# Designing a minibinder for a YokE-like PH domain

The site on this bacterial YokE-like PH domain-containing protein posed a problem of mixed chemistry. Nonpolar side chains such as Ile16, Met20, Val24, Phe50 and Phe65 lay among polar ones such as Glu12, Asn23, Gln67 and Ser72. A binder had to cover greasy surface without leaving polar groups buried and unpaired.

Target sequence: MGLFGKKKEAKEQKPIEEVMAQNVFGKTLLPGEKIDYCIQGKGQAEKLVFSTAVLAVTEKRCLYFEQDGSQSKTETLMYDKIVAISQNTGFEKKMGNYIGVTITTADGKDRVVRCVSNEANQAKVNEIIFVIESRR

Starting minibinder, 64 residues: GLSEEELKRLLEDRLRPKLDEKARDYEATTDPERHRAVVKEIRVHGMMYGNDALAEQYVRRVQQ

The two are predicted to dock like this:
Amino acid sequence: MGLFGKKKEAKEQKPIEEVMAQNVFGKTLLPGEKIDYCIQGKGQAEKLVFSTAVLAVTEKRCLYFEQDGSQSKTETLMYDKIVAISQNTGFEKKMGNYIGVTITTADGKDRVVRCVSNEANQAKVNEIIFVIESRR
Amino acid sequence: GLSEEELKRLLEDRLRPKLDEKARDYEATTDPERHRAVVKEIRVHGMMYGNDALAEQYVRRVQQ
Repeated sequence: MGLFGKKKEAKEQKPIEEVMAQNVFGKTLLPGEKIDYCIQGKGQAEKLVFSTAVLAVTEKRCLYFEQDGSQSKTETLMYDKIVAISQNTGFEKKMGNYIGVTITTADGKDRVVRCVSNEANQAKVNEIIFVIESRR
Repeated sequence: GLSEEELKRLLEDRLRPKLDEKARDYEATTDPERHRAVVKEIRVHGMMYGNDALAEQYVRRVQQ
């Protein structure tokens, strides 16, 4: 893949992620509510190959989607119920080096989105953590 | 930026290889629980990419 191919691919990724977040959460959004930030990756499921997770951030709340095996869930995470947010890193055989964000709510449950560790995803995770901290 | 038509085509072009892979995953096992998980995965990808019709084509194909 040449330099122009890499540039084109990078330009295409952000609109794609925004559409995917809108497709996942669109029916859940309130009138006038817009997704400011989003990240897609793998969740907490035991078998990462079947785990798809999407986190979206709006000015009102966070929205979390996870598919695990034959089931899926969509959750609303209100800012005043978020007790912790953290970055995590690690290695997983199929994914390689990963970086992710973990949101912990007052009930003690965690929600995780993990993605491949690279410069773009690091920036995305940093931005999401900053925004959620500023709003919670 | 991408036009609505260009974005839709790009999304479909990225979705088809993923669904081809899932169809192979379905065919590679006889486990009913694994089949249900793969069918769900096909449908989730259809939703995310905005193309439920294509996802349902793949579901019908693997379940024949």

The binder faced the site with two helices. Each variant was built on the best design so far, the current lead, and compared with it. All structures and effects on binding came from computational prediction, not from experiments.

## 1. Tyr49Val

Tyr49Val was predicted to be severely damaging. Tyr49, on binder helix 2, had rested against target Met20, and with valine the binder could not be placed reliably. Valine's branching near the backbone may have suited this helical position poorly.

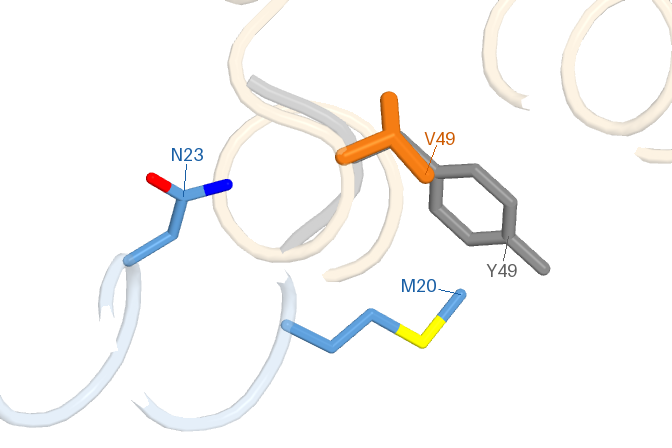
Tyr49Val, with the old side chain in gray, the new one in orange, and target Met20 and Asn23 in blue. Here and below, any dashes link polar atoms that lie close in one sampled model; some don't hold up in repeat predictions, and the text doesn't count them.

## 2. Arg14Gln/Met47Lys

Arg14Gln/Met47Lys gave a poorer predicted binder. On helix 1, Gln14 kept arginine's contact with target Ile16 but lost its salt bridge to Glu12 and hydrogen bond to Gln13. On helix 2, Lys47 gave up methionine's packing against target Val24 and Phe65 and brought a positive charge near target Lys27. Either change could have been responsible.

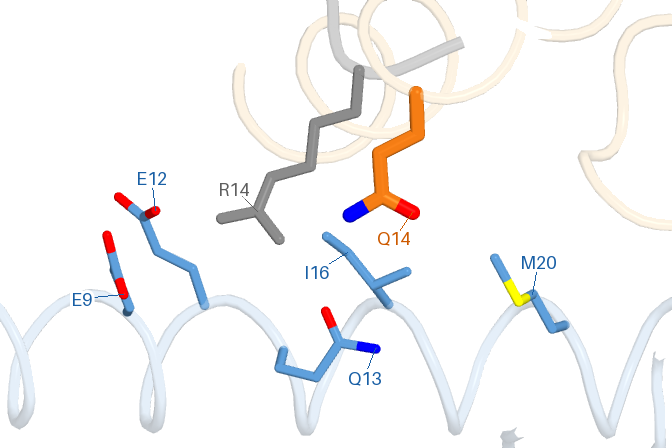
Arg14Gln beside target Glu12, Gln13 and Ile16.

## 3. Leu10Val

Leu10Val was predicted to boost binding and became the current lead. Leucine on helix 1 had leaned on target Glu12 and Ile16, whereas valine only grazed Ile16. Binder Leu11, Arg14 and Met48 also lost some packing, so the contacts did not explain the improvement.

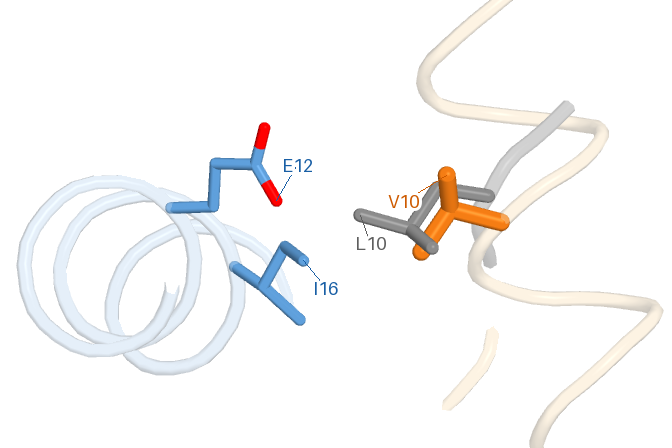
Leu10Val with target Glu12 and Ile16.

## 4. Met47Lys

Met47Lys alone brought a large predicted loss. Methionine had lain against target Val24 and Phe65, and lysine left no dependable model of the complex. A charged tip was probably costly beside these nonpolar residues.

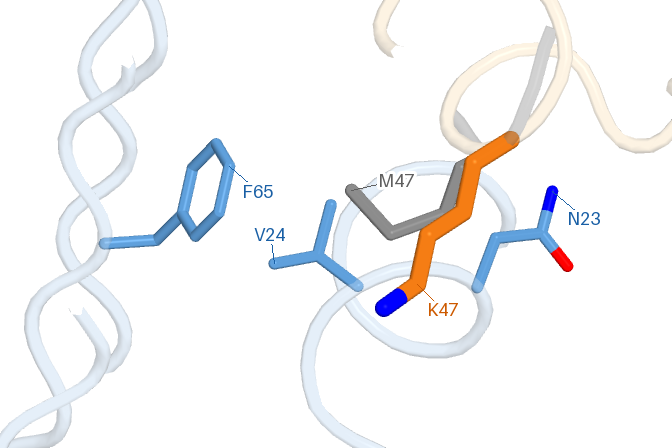
Met47Lys with target Asn23, Val24 and Phe65.

## 5. His45Tyr

His45Tyr was predicted to diminish binding. Histidine on helix 2 had only brushed target Thr52, while tyrosine settled against Phe50. However, binder Ala37 lost target Gly69, and binder Lys40 lost Gln67 and its hydrogen bond to Ser72, suggesting that the larger ring shifted the helix.

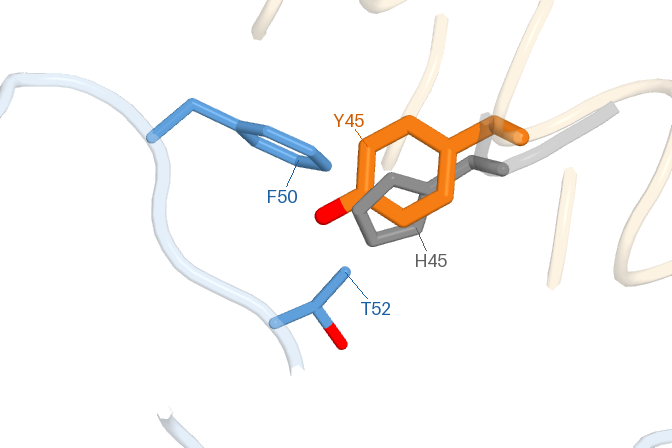
His45Tyr near target Phe50 and Thr52.

## 6. Arg14Glu

Arg14Glu produced a predicted loss. In the current lead, arginine made only glancing contact with target Ile16, and glutamate did the same. Packing offered no explanation, although a negative charge may have been unwelcome near target Glu12.

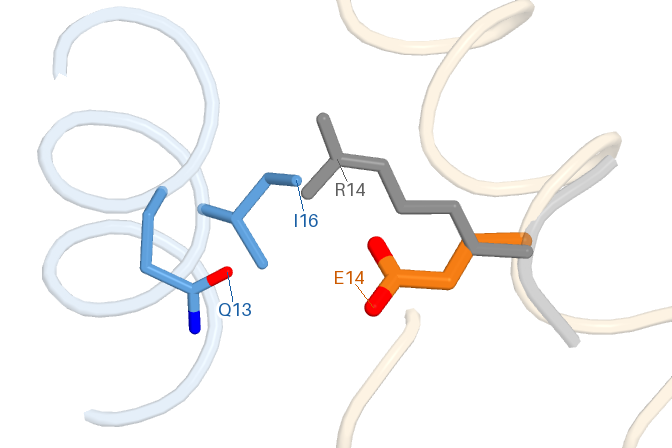
Arg14Glu alongside target Gln13 and Ile16.

## 7. Asp13Arg/Arg34Lys

Asp13Arg/Arg34Lys was predicted to be advantageous, and both changes joined Leu10Val in the current lead. Position 13 on helix 1 had no lasting target contact before or after, and Lys34 on helix 2 met target Phe50 as arginine had. The charge reversal might have complemented target Glu12 from a distance, but neither change was tested alone.

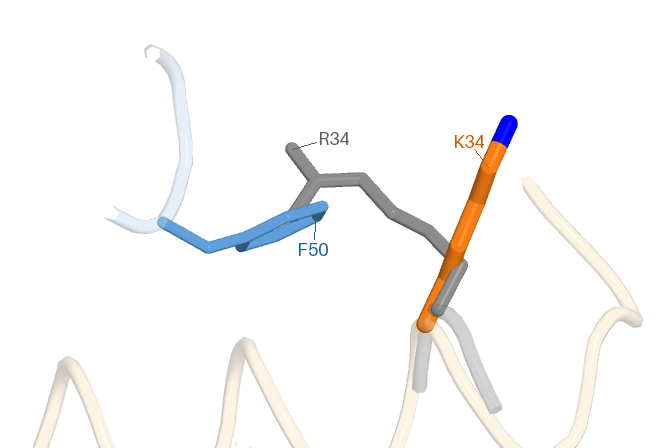
Arg34Lys next to target Phe50.

## 8. Met47Lys

Met47Lys, made on the updated lead, was predicted to be damaging. Lysine lay along target Asn23 and Val24 and donated a hydrogen bond to the Val24 backbone, but lacked methionine's contact with Phe65. The new bond apparently did not repay the cost of replacing a nonpolar group with a charge.

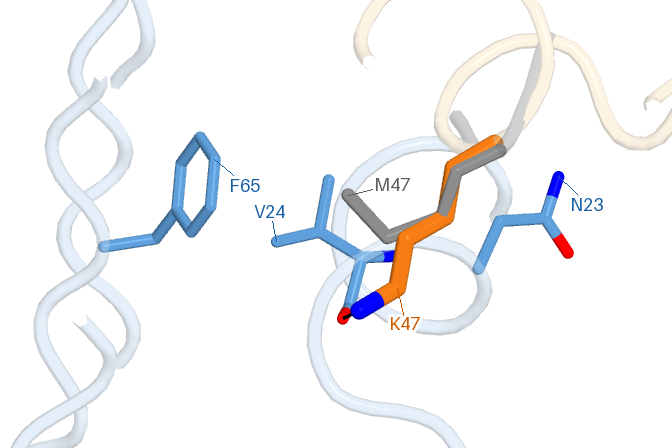
Met47Lys among target Asn23, Val24 and Phe65.

## 9. Glu41Met

Glu41Met made a poorer predicted binder. Glutamate on helix 2 had contacted target Phe50 and Gln67, while methionine reached Gly69 instead. Binder Ala37 lost Gly69, Lys40 lost Gln67, and the contacts of helix 1 rearranged, so the long nonpolar chain may have disturbed the overall fit.

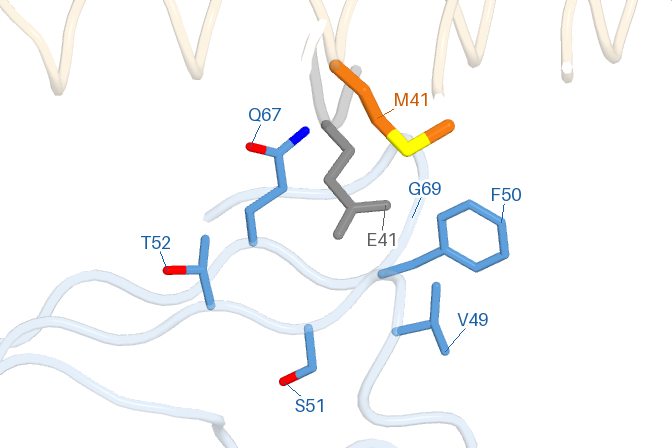
Glu41Met with target Phe50, Gln67 and Gly69.

## 10. Leu11Ser

With Leu11Ser, binding was predicted to diminish. Leucine on helix 1 had covered target Met20, whereas serine scarcely reached Ile16. New contacts elsewhere, including a salt bridge from binder Arg13 to target Glu12, seemingly could not replace that hydrophobic cover.

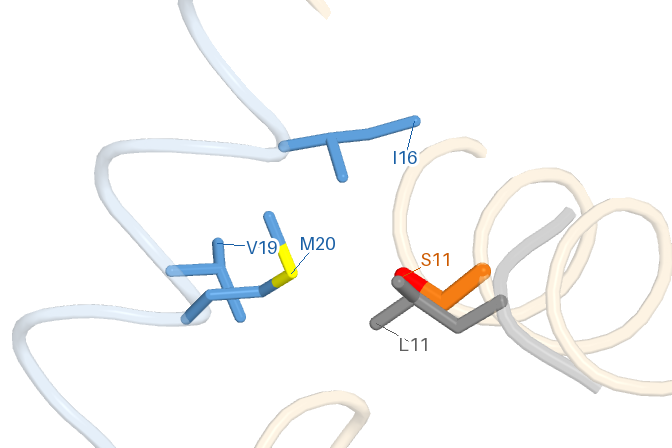
Leu11Ser near target Ile16, Val19 and Met20.

## 11. Leu11Val/Met47Lys

Leu11Val/Met47Lys caused a steep predicted loss. Binder Leu11 had engaged target Met20, and Met47 had engaged Val24 and Phe65. With both replaced, no reliable bound arrangement emerged. Lysine's earlier results made it a likely contributor, but valine's share was unknown.

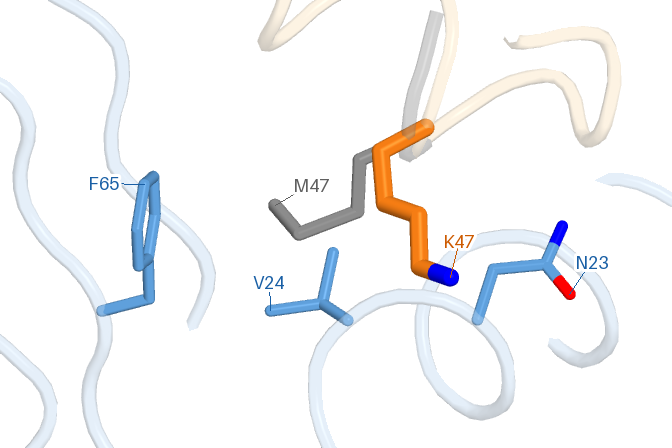
Met47Lys, overlaid on the earlier design's pose, with target Asn23, Val24 and Phe65.

## 12. Val38Leu

Val38Leu was predicted to be tolerated, with no clear benefit, and was not kept. Both side chains reached from helix 2 to target Phe50, which suggested room for a slightly larger aliphatic group beside that loop.

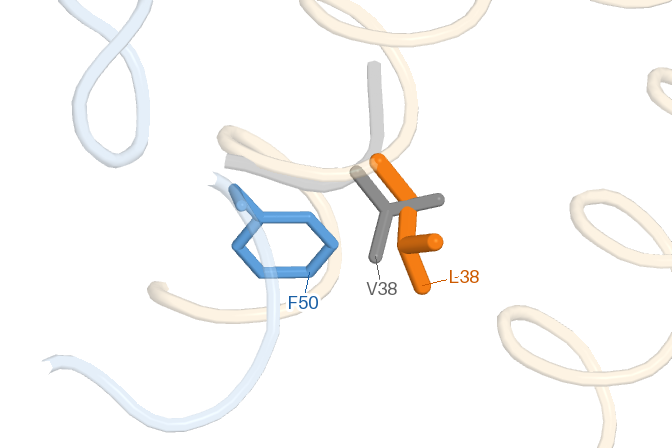
Val38Leu beside target Phe50.

## 13. Leu2Phe

The Leu2Phe variant was a poorer predicted binder. Leucine, in the binder's N-terminal loop, had skimmed target Glu12, while phenylalanine pressed against both Glu12 and Ile16. The added contact left the result unexplained.

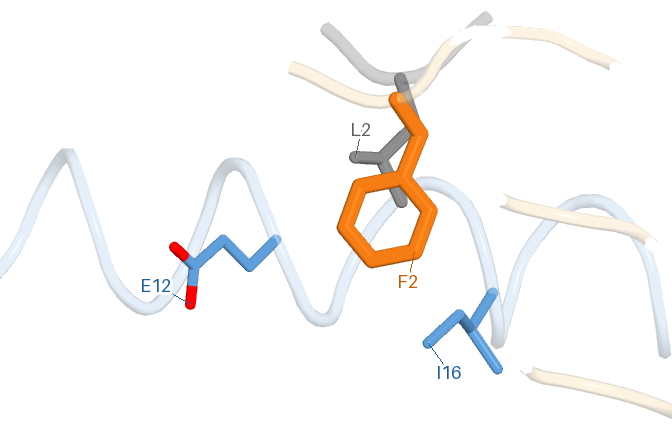
Leu2Phe with target Glu12 and Ile16.

## 14. Glu33Ser

Glu33Ser left predicted binding essentially unchanged, and the current lead stood. Neither side chain at this helix 2 position held a persistent contact with the target, consistent with a peripheral role.

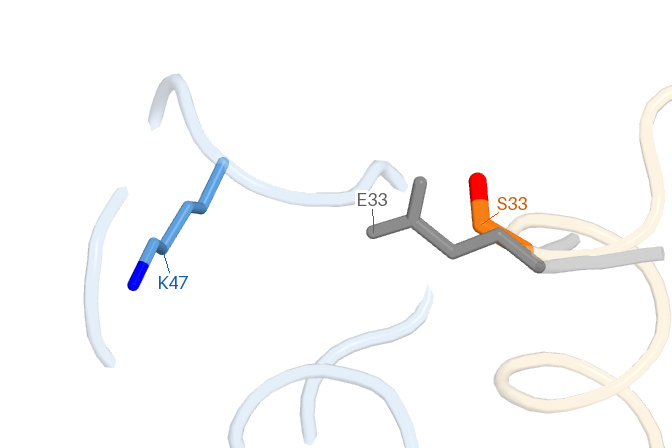
Glu33Ser shown with target Lys47.

## 15. Glu41Ser

Glu41Ser delivered a predicted gain and was carried into the current lead. Serine only lightly touched target Phe50 and Gln67, against which glutamate had packed. Since methionine had also removed the charge yet fared worse, a small polar side chain may simply have fitted this space more easily.

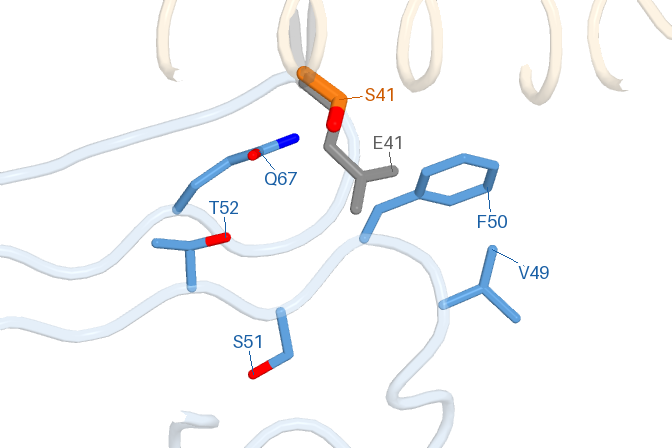
Glu41Ser near target Phe50, Thr52 and Gln67.

## 16. Lys40Thr

Lys40Thr was predicted to be neutral and was not adopted. Threonine preserved the packing of helix 2 against target Gln67 and Ser70, and exchanged lysine's hydrogen bond to Ser72 for one to the Ser70 backbone. One polar link plausibly stood in for the other.

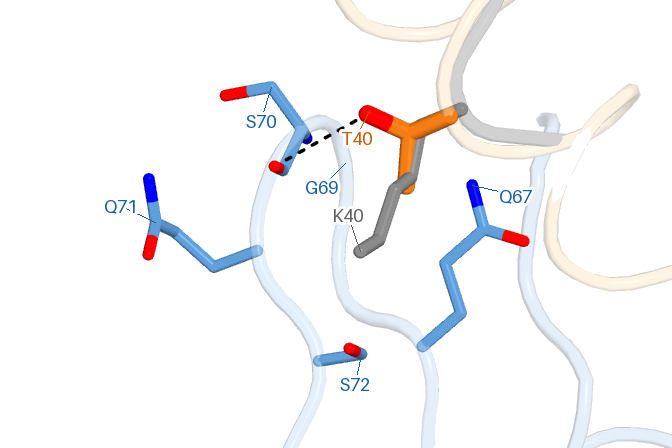
Lys40Thr with target Gln67, Ser70 and Ser72.

## 17. Val38Met/Met47Leu

Together, Val38Met/Met47Leu were predicted to be tolerated, without displacing the current lead. Met38 retained valine's contact with target Phe50, and Leu47 kept target Val24 while trading Phe65 for Asn23. Both positions stayed nonpolar, which may explain the even result, although opposing effects could have cancelled.

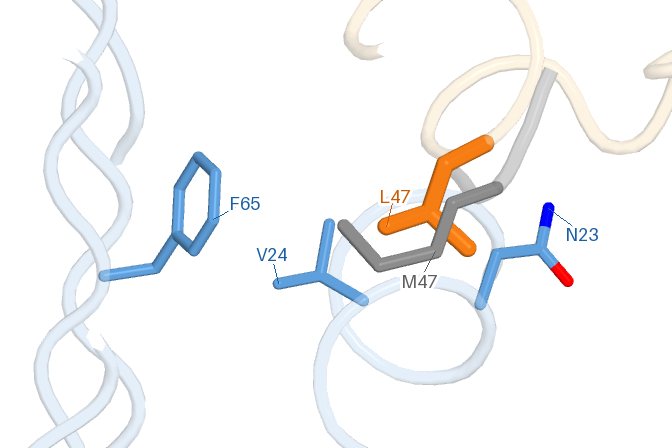
Met47Leu beside target Asn23, Val24 and Phe65.

## 18. Val44Leu

Val44Leu was predicted to diminish binding sharply. Leucine on helix 2 kept valine's contacts with target Phe65 and Gln67 and added Thr52. Yet the hydrogen bonds from binder Ala37 to Gln67 and from Lys40 to Ser72 disappeared, and Met47 left Phe65. The extra bulk probably wedged the helix away from the target's strands.

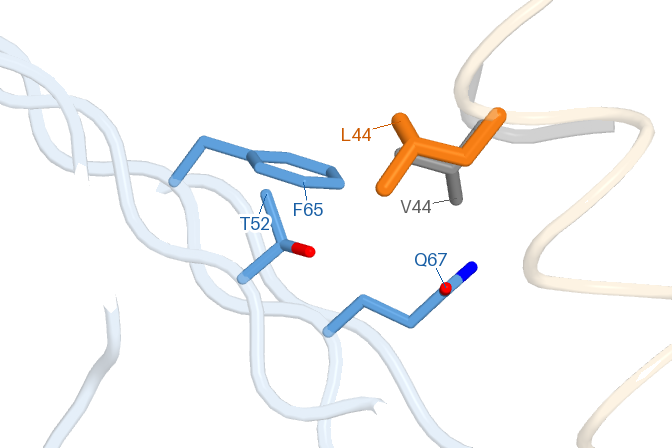
Val44Leu with target Thr52, Phe65 and Gln67.

## 19. Lys40Gln/Tyr49Ser

Lys40Gln/Tyr49Ser made little difference to predicted binding and was not retained. Gln40 reproduced lysine's contacts with target Gln67, Ser70 and Ser72, while Ser49 only grazed Asn23 and the Met20 that tyrosine had covered. The ring therefore seemed dispensable in this background, and its removal alone might not explain the Tyr49Val result.

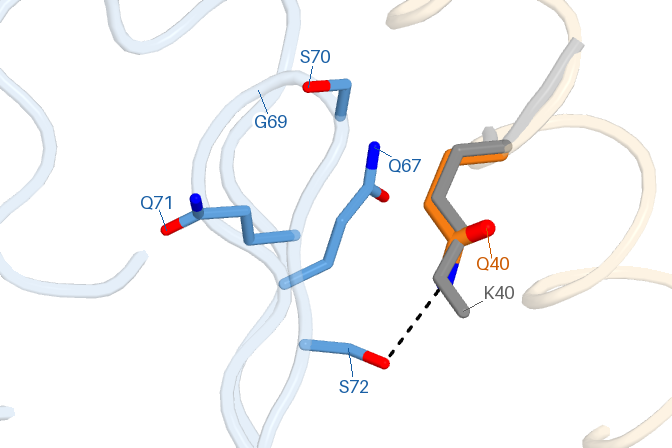
Lys40Gln alongside target Gln67, Ser70 and Ser72.

## The final design

The best design carried Leu10Val/Asp13Arg/Arg34Lys/Glu41Ser and was a far better predicted binder than the start.

Final sequence: GLSEEELKRVLERRLRPKLDEKARDYEATTDPEKHRAVVKSIRVHGMMYGNDALAEQYVRRVQQ

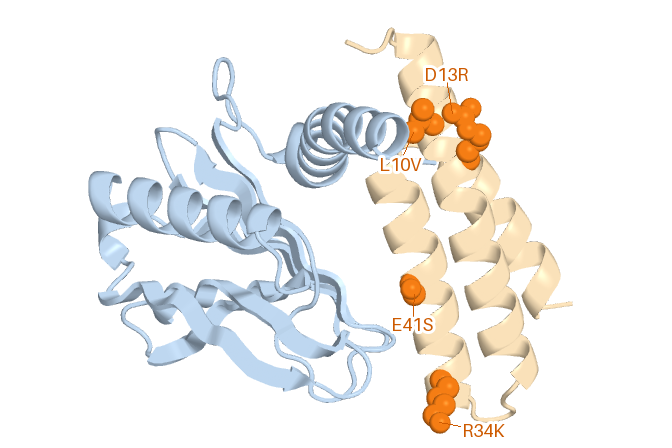
The final complex, with the target in pale blue, the binder in pale orange, and side chains that differ from the start as orange spheres.

## What this target wants from a binder

In the final, confidently modelled interface, helix 2 carried much of the contact. The predictions favored compact valine at binder position 44 against target Phe65 and Gln67, a nonpolar residue at 47 against Val24, and small serine at 41. Position 38 accepted several nonpolar side chains against Phe50, and position 40 accepted several hydrogen bond donors near Ser70 and Ser72. Binder Ala37 and Met48, never varied, made backbone hydrogen bonds to target Gln67 and Asn23, respectively.

On helix 1, the predictions favored Val10 beside target Ile16, Leu11 over Met20, and Arg14 paired with Glu12 and Gln13. They most strongly disfavored binder Leu44, Lys47 and Val49, and also disfavored Phe2, Ser11, Glu14, Met41 and Tyr45. Added bulk did not help predicted binding even where it added contact, and preserving the fit of helix 2 appeared to matter more.